Mutating an antibody against a death domain-containing protein

The target is a death domain-containing protein from Euteleosteomorpha (its residues carry no prefix): MVRAVPSDRQLSRLASRLGSEWESVLLDLCLSTGALYCCHADHPLSLHGKVLAGLIQWRQSQGRSATVHRLLQSLQAADVHPSTLDEVFQ

The starting antibody Fv (heavy chain H: and light chain L:, each numbered sequentially): VH: EVQLQQSGPELVKPGASVKISCKASGYDITKSGLNWVKQSHGKSLEWIGDIFAGIDLASYNQKFKARATLTVDKSSSTAYMELRSLTSEDSAVYYCVKAVDDPETEKASAVWGTGTTVTVSS VL: DIVMTQSPASLAVSLGQRATISCRASKSVKSGSLNYLHWYQQKPGQPPKLLIYLASDRASGVPVRFSGSGSGTDFTLNIHPVEEEDVATYYCQHLVDGSVTFGSGTKLEIK

The two are predicted to dock like this:
Amino acid sequence: MVRAVPSDRQLSRLASRLGSEWESVLLDLCLSTGALYCCHADHPLSLHGKVLAGLIQWRQSQGRSATVHRLLQSLQAADVHPSTLDEVFQ
Amino acid sequence: EVQLQQSGPELVKPGASVKISCKASGYDITKSGLNWVKQSHGKSLEWIGDIFAGIDLASYNQKFKARATLTVDKSSSTAYMELRSLTSEDSAVYYCVKAVDDPETEKASAVWGTGTTVTVSS
Amino acid sequence: DIVMTQSPASLAVSLGQRATISCRASKSVKSGSLNYLHWYQQKPGQPPKLLIYLASDRASGVPVRFSGSGSGTDFTLNIHPVEEEDVATYYCQHLVDGSVTFGSGTKLEIK
Repeated sequence: MVRAVPSDRQLSRLASRLGSEWESVLLDLCLSTGALYCCHADHPLSLHGKVLAGLIQWRQSQGRSATVHRLLQSLQAADVHPSTLDEVFQ
Repeated sequence: EVQLQQSGPELVKPGASVKISCKASGYDITKSGLNWVKQSHGKSLEWIGDIFAGIDLASYNQKFKARATLTVDKSSSTAYMELRSLTSEDSAVYYCVKAVDDPETEKASAVWGTGTTVTVSS
Repeated sequence: DIVMTQSPASLAVSLGQRATISCRASKSVKSGSLNYLHWYQQKPGQPPKLLIYLASDRASGVPVRFSGSGSGTDFTLNIHPVEEEDVATYYCQHLVDGSVTFGSGTKLEIK
């Protein structure tokens, strides 16, 4: 489970629950500033859209290395509340 | 390689509607948003809206919200922009636009559609 | 809405010299440490191309003679040295606070 790549459903649920911490999470996941620009440029009005697109891009760029474990490390580093992690990842 | 191929030019009368297509290739149209931009002759660019088909979310510039509708046909990887109640001020070139990030250089770029000229005349 | 004021409206520069184009936002386009201000180049008969993003980052394939600077509300695009292929209209754009606005454009010509 924690070594699995997160599903579209898990990423969408996470994206709907992140707030102001979303940029720091993506930067900790090593998204480039170019990737961050794309999140903003293609989703100017939707925070959910920005975050989801960024998470999808992270997953695509990392392939098998884009694990739930790696994602949890960045979420914990950004002080995302444990109840949010439980709701997304069960 | 990402490419955006748009439908051809439109000549329409005031009060009519136009529906412009944008066929996407080289990426999955459901995985990110796609923008629509208007450029009037001799004038700057205006953002119309974007659509993120994977989450069924379309967002609009307030100026266009009452008259514009963005849709995507996922099976054909084709986005559409419909603009209703046309006036002469709607005569412009319309573009679909996608931001892209090159994972090797980590630099962004943008892919612009081929452009669709709409001419509104009586 | 953020108003983008771009100057000059047109500019004629000799080959090899410096072109300087400015863009002023009515409200800060900075969020965190990043400035959400971008520059586009549009050559005659072509769609625009992304030139600079996040105030100072060059887009893919853009030569180093293009540089962007500024923070908050005041931004500058510099082209040095100017070459014949740089004849174009240049637009600034912001993407902050759920707002997307383009500047009015600056037309660059060779003197």

The structures and binding effects described here may be plausible, but they are computed predictions, not measurements.

Q: Is H:A99Y + H:D101W + H:E106G deleterious to binding of the target?

A: Yes, it is predicted to be highly deleterious. In CDR-H3, H:Y99 reaches more of the target and H:G106 adds backbone hydrogen bonds, but H:W101 gives up the aspartate's hydrogen bonds to S32, A35 and Q57. Two new rings may be too bulky here. The starting design remains the parent.

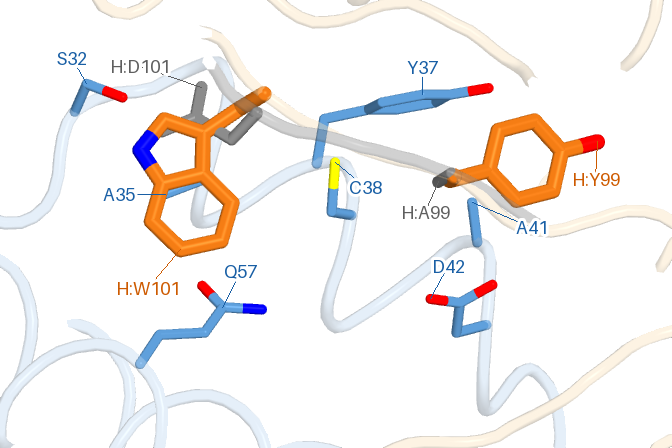
H:D101W and H:A99Y near A35, Y37, D42 and Q57, with old side chains gray, new ones orange and target residues blue. Only one of the repeated predictions is pictured each time, with dashes for its possible hydrogen bonds; the text goes by what most predictions agree on, which may be fewer bonds.

Q: How's binding affected by H:A99V + L:Y53F + L:G98S?

A: Very negatively, by prediction. In the parent, H:A99 lies against C38, L:Y53 rests on G34 and Y37, and L:G98 only grazes the target. The variant cannot be placed reliably, so its contacts offer no explanation.

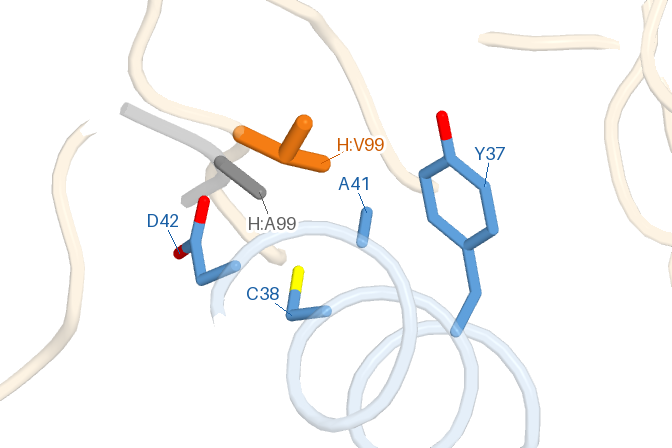
H:A99V beside Y37, C38, A41 and D42.

Q: Would H:S32N + L:Y36E + L:V100A tighten or loosen the grip on the target?

A: Loosen it greatly, as modelled. In CDR-L1, L:Y36 hydrogen-bonds to E23 and H40. Glutamate keeps H40 but pairs with K50 in an altered binding orientation, while L:A100 meets L45 instead of P44. An acid may be unwelcome near the acidic E23.

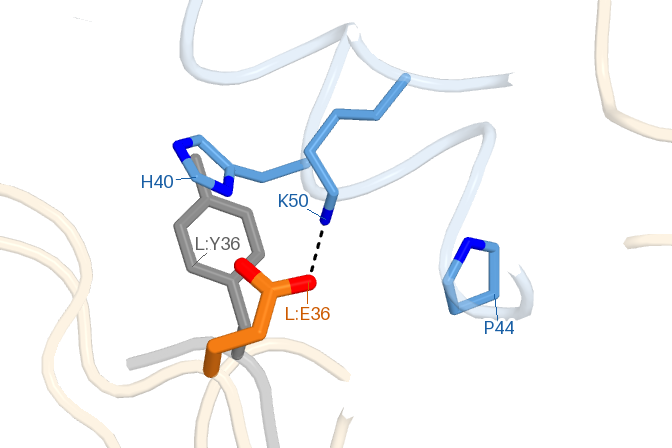
L:Y36E near H40, P44 and K50, with the parent overlaid on the new pose.

Q: Is L:S31G + L:L34V + L:Y53R deleterious to binding?

A: Yes, severely so in the prediction. The first two positions hardly meet the target, whereas framework residue L:Y53 covers G34 and Y37. Arginine may replace that flat ring poorly, but no dependable structure emerges to confirm it.

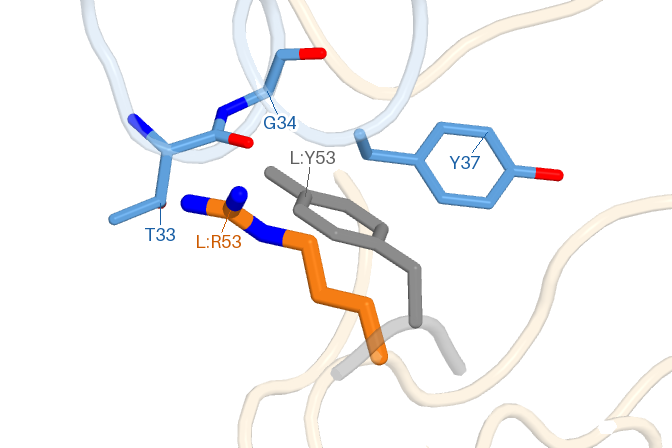
L:Y53R overlaid on the parent's pose, near T33, G34 and Y37.

Q: How's binding affected by H:I55Y + H:K98R + L:Y53V?

A: The computed effect is strongly negative. The antibody shifts, with H:Y55 leaving H48 for a patch around L75 and Q76. The salt bridge from H:K98 to D42 and the packing of L:Y53 both vanish, and the new patch apparently fails to compensate.

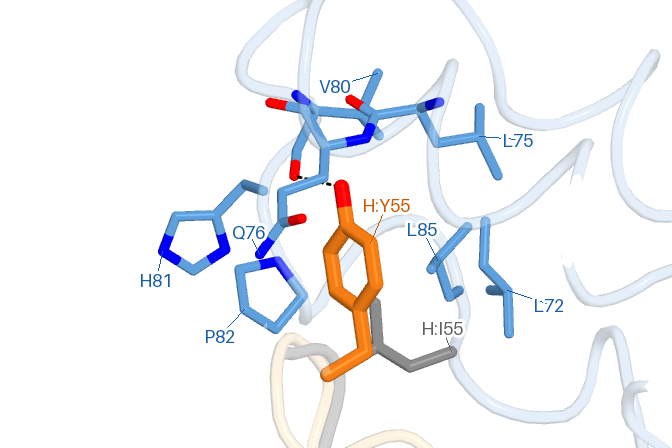
H:I55Y near L75, Q76 and V80, with the parent overlaid on the new pose.

Q: Would H:S59T + L:L34R tighten or loosen the grip?

A: Tighten it, according to the prediction. H:T59 keeps serine's contact with L45. In CDR-L1, L:L34 only brushes L36, while the longer arginine lies against both L27 and L36. That reach may explain the gain, though neither mutation is tested alone. This variant becomes the parent.

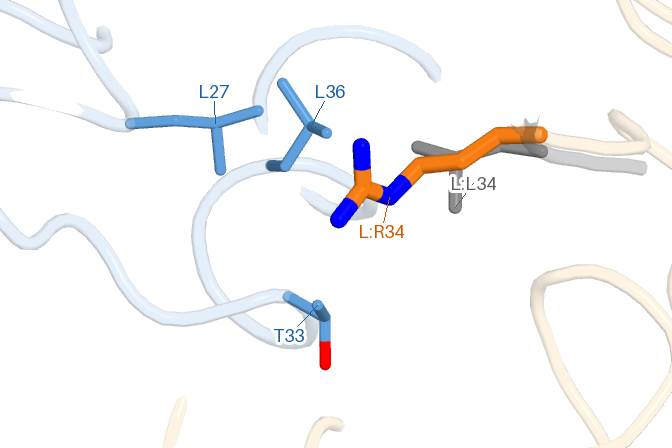
L:L34R beside L27, T33 and L36.

Q: Is H:K98V + L:Y53F + L:S99G deleterious to binding?

A: Yes, a large loss is predicted, with no trustworthy placement. L:S99 scarcely meets the target, but H:K98 forms a salt bridge to D42 that valine cannot make. That loss is a plausible cause, as is removing the hydroxyl of L:Y53.

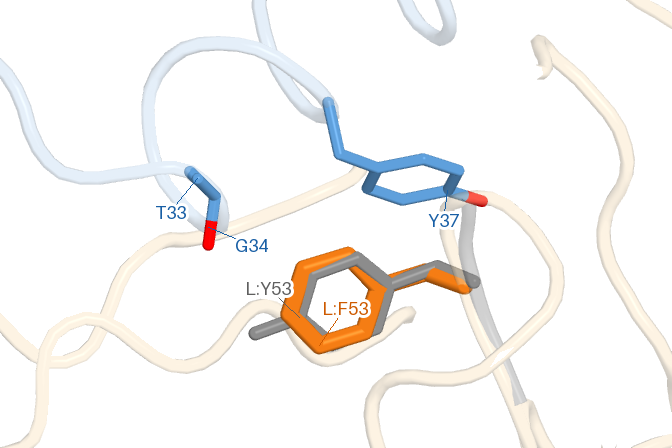
L:Y53F overlaid on the parent's pose, beside G34 and Y37.

Q: How's binding affected by H:T59Y + L:S99D?

A: Negatively, as computed. In CDR-H2, H:Y59 touches S46 as well as L45, while L:D99 stays marginal. Elsewhere, H:N35 loses its hydrogen bond to D42, which may outweigh the extra packing.

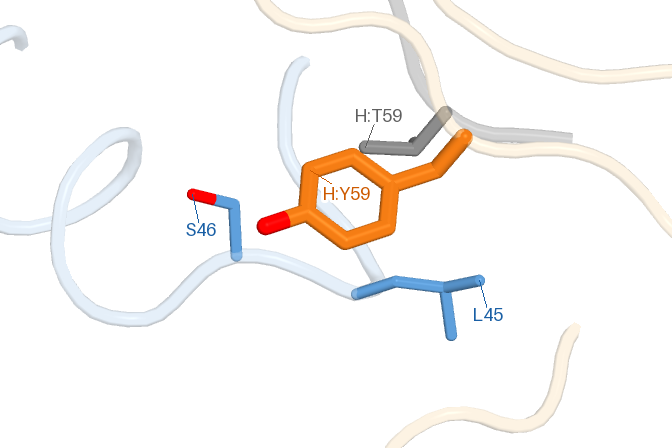
H:T59Y beside L45 and S46.

Q: Would H:D101N + H:A108Y + L:Y53M tighten or loosen the grip?

A: It is expected to loosen it greatly. In the parent, H:D101 hydrogen-bonds to S32, and H:A108 and L:Y53 share the helix surface at G34 and Y37. Tyrosine may not fit where alanine sits, but the variant's structure is too uncertain to tell.

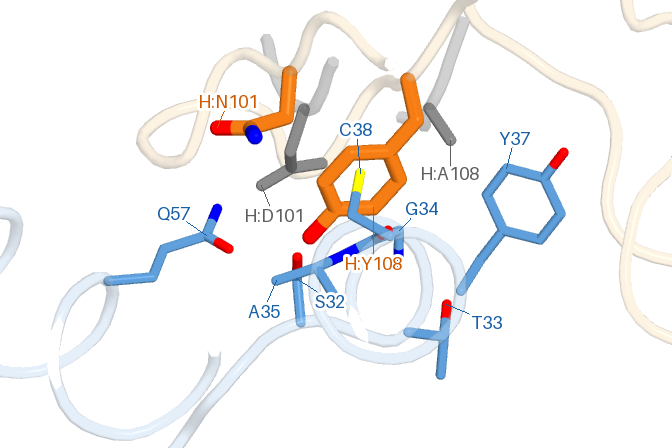
H:D101N and H:A108Y overlaid on the parent's pose, near S32, G34 and Y37.

Q: Is H:F52R + H:E106Q + L:L95T deleterious to binding?

A: Yes, predicted binding falls sharply. H:R52 keeps H43 but loses the phenylalanine's contacts with G49 and L52, and L:T95 largely withdraws from H40, A41 and P44. H:Q106 still meets S32, while H:K31 loses D8 and I56. Replacing two hydrophobic contacts with polar side chains probably does the damage.

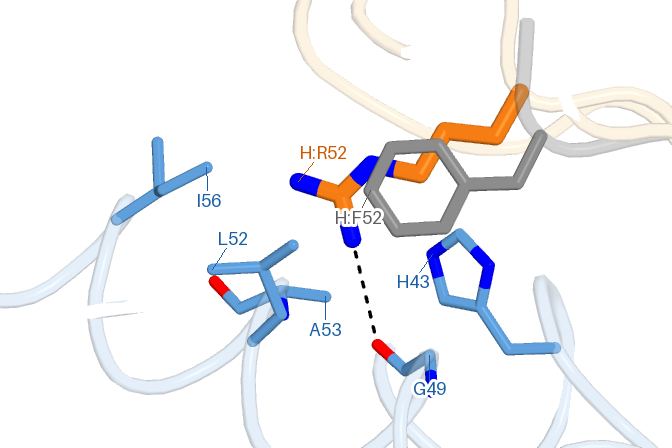
H:F52R among H43, G49, L52 and A53.

Q: How's binding affected by H:K31N + H:T59S + H:A99R?

A: Positively, in the prediction. H:R99 keeps alanine's contact with C38 and backbone hydrogen bond to D42, extends over Y37 and A41, and adds a salt bridge to D42. In CDR-H1, H:N31 still touches I56, giving up a salt bridge to D8 but removing a positive charge near R59. H:S59 restores the original residue against L45. Better charge matching is a likely reason for the gain, and this variant becomes the parent.

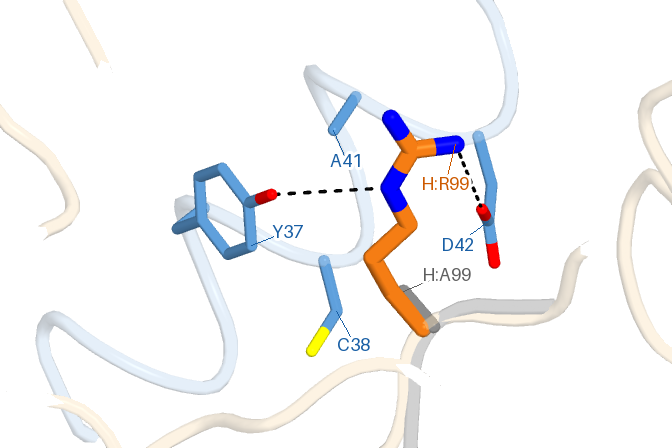
H:A99R beside Y37, C38, A41 and D42.

Q: Would H:I55E + H:D101T + L:L95N tighten or loosen the grip?

A: Likely neither, as predicted binding is about the same. H:E55 gains hydrogen bonds to S12 and H48, H:T101 trades those to S32 and A35 for one to Q57, and L:N95 loses packing against A41 and P44. Gains and losses may cancel, and the parent is kept.

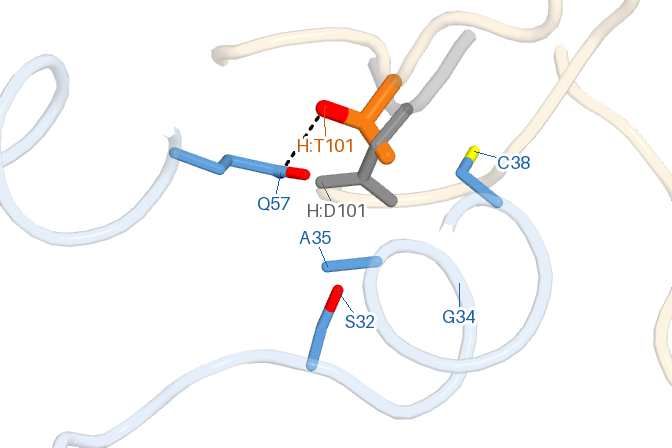
H:D101T near S32, A35 and Q57.

Q: Is H:G54L + H:D101T + H:S109N deleterious to binding?

A: No, it is predicted to be advantageous. In CDR-H2, H:L54 reaches D8, where glycine makes no lasting contact. H:T101 stays against A35 without the aspartate's hydrogen bonds, and the backbone of H:E106 now bonds to S32. H:N109, like the serine, has no stable contact. Since H:D101T also appears in the preceding neutral variant, the leucine is a tempting but unproven explanation. All three mutations are carried forward.

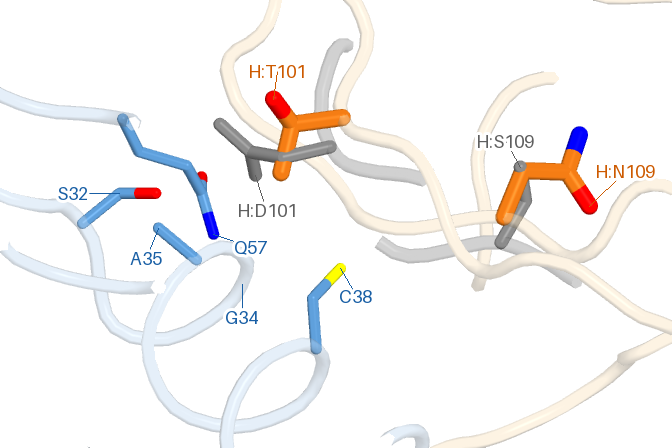
H:D101T and H:S109N, with S32, A35 and Q57.

Q: How's binding affected by H:N31L + L:Y36W + L:V96I?

A: It isn't, really, as modelled. H:L31 still rests on I56, and L:I96 makes no lasting contact. L:W36 loses the hydrogen bonds to E23 and H40 but still lies against H40, suggesting that the ring matters more than the hydroxyl. The parent stays.

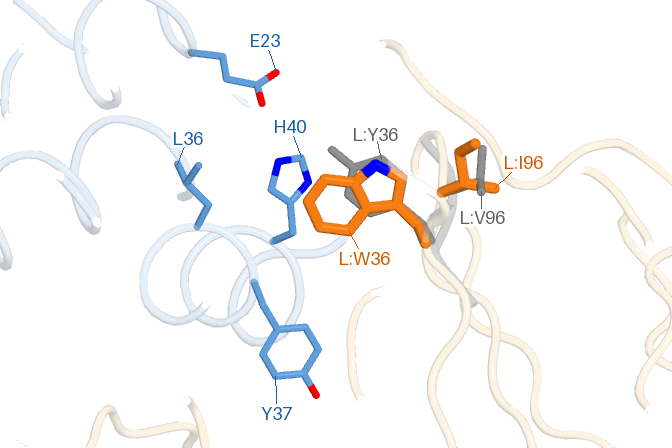
L:Y36W and L:V96I, with E23, Y37 and H40.

Q: Would H:D50Y + H:R99Y tighten or loosen the grip?

A: Loosen it considerably, by prediction. H:Y99 covers the same residues as arginine but cannot form the salt bridge to D42. H:Y50 presses against D42, H43 and P44, which aspartate only skims, and H:L54 loses D8. Lost charge pairing and crowding could both contribute.

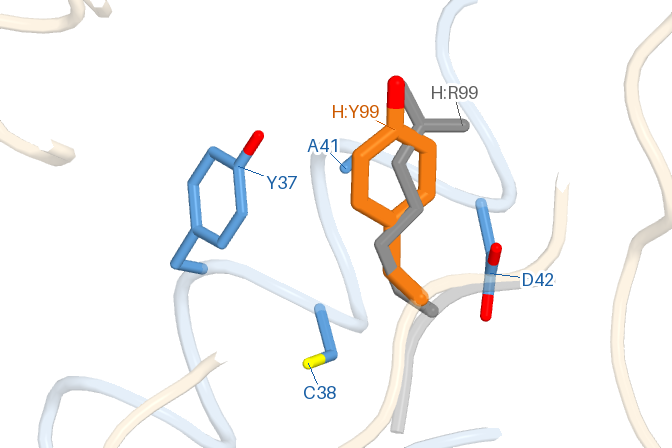
H:R99Y beside Y37, C38, A41 and D42.

Q: Is H:G33N + H:R99K + H:T101S deleterious to binding?

A: Yes, the computed loss is large, and no reliable arrangement is found. The backbone of H:G33 hydrogen-bonds to H43, perhaps leaving no room for a side chain. Lysine retains the charge of H:R99 and serine trims H:T101 beside A35, but neither can be cleared of blame.

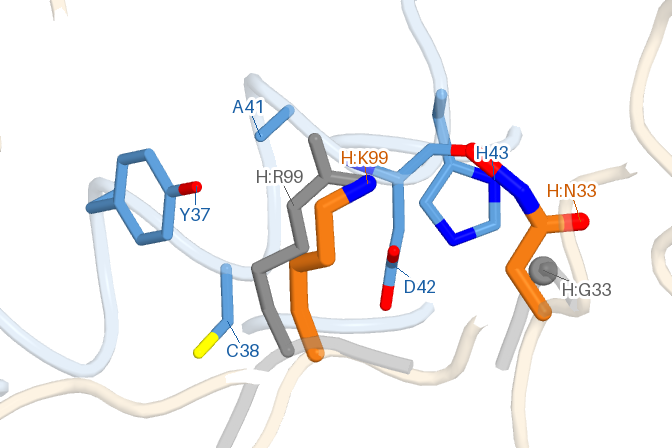
H:R99K and H:G33N, with Y37, D42 and H43.

Q: How's binding affected by H:F52G + H:T101V + H:A108Q?

A: Very negatively, as predicted. Glycine removes the ring that spans H43, G49, L52 and A53, valine removes a hydroxyl near A35, and glutamine adds bulk by G34 and Y37. Lost packing or crowding is plausible, though the new contacts cannot be determined.

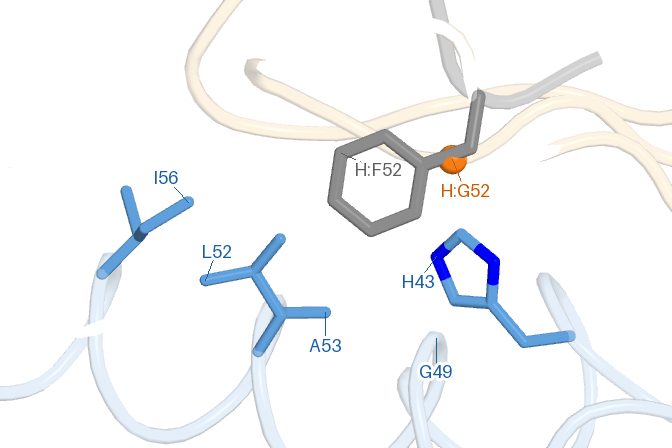
H:F52G, with H43, G49, L52 and A53.

The best design carries H:K31N + H:G54L + H:A99R + H:D101T + H:S109N + L:L34R and is predicted to bind far better than the start, with a confidently modelled interface: VH: EVQLQQSGPELVKPGASVKISCKASGYDITNSGLNWVKQSHGKSLEWIGDIFALIDLASYNQKFKARATLTVDKSSSTAYMELRSLTSEDSAVYYCVKRVTDPETEKANAVWGTGTTVTVSS VL: DIVMTQSPASLAVSLGQRATISCRASKSVKSGSRNYLHWYQQKPGQPPKLLIYLASDRASGVPVRFSGSGSGTDFTLNIHPVEEEDVATYYCQHLVDGSVTFGSGTKLEIK

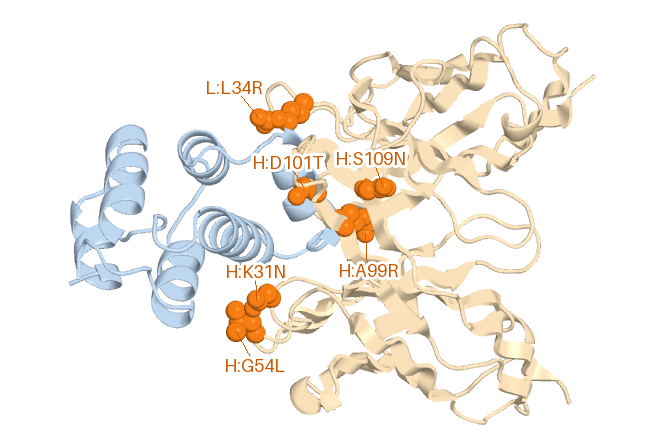
The final complex, with the target pale blue, the antibody pale orange and the changed side chains as orange spheres.

The predictions favor positive charge at D42, supplied by H:K98 and H:R99, and aromatic or hydrophobic side chains around Y37, including L:Y40, L:L50, L:Y53 and L:L54. They also favor rings at H:F52 against H43 and L52, at H:W47 against P44 and L45, and at L:Y36 against H40. At the edges, longer side chains seem useful: H:L54 reaches D8, and L:R34 ends up in a salt bridge with E23.

The predictions argue for keeping H:G33 and H:A108 small, and against putting tyrosine in place of H:R99 or acid in place of L:Y36. Every variant that replaces H:F52, H:K98 or L:Y53 fares far worse. Because the mutations always come in groups, these preferences for single positions remain inferences.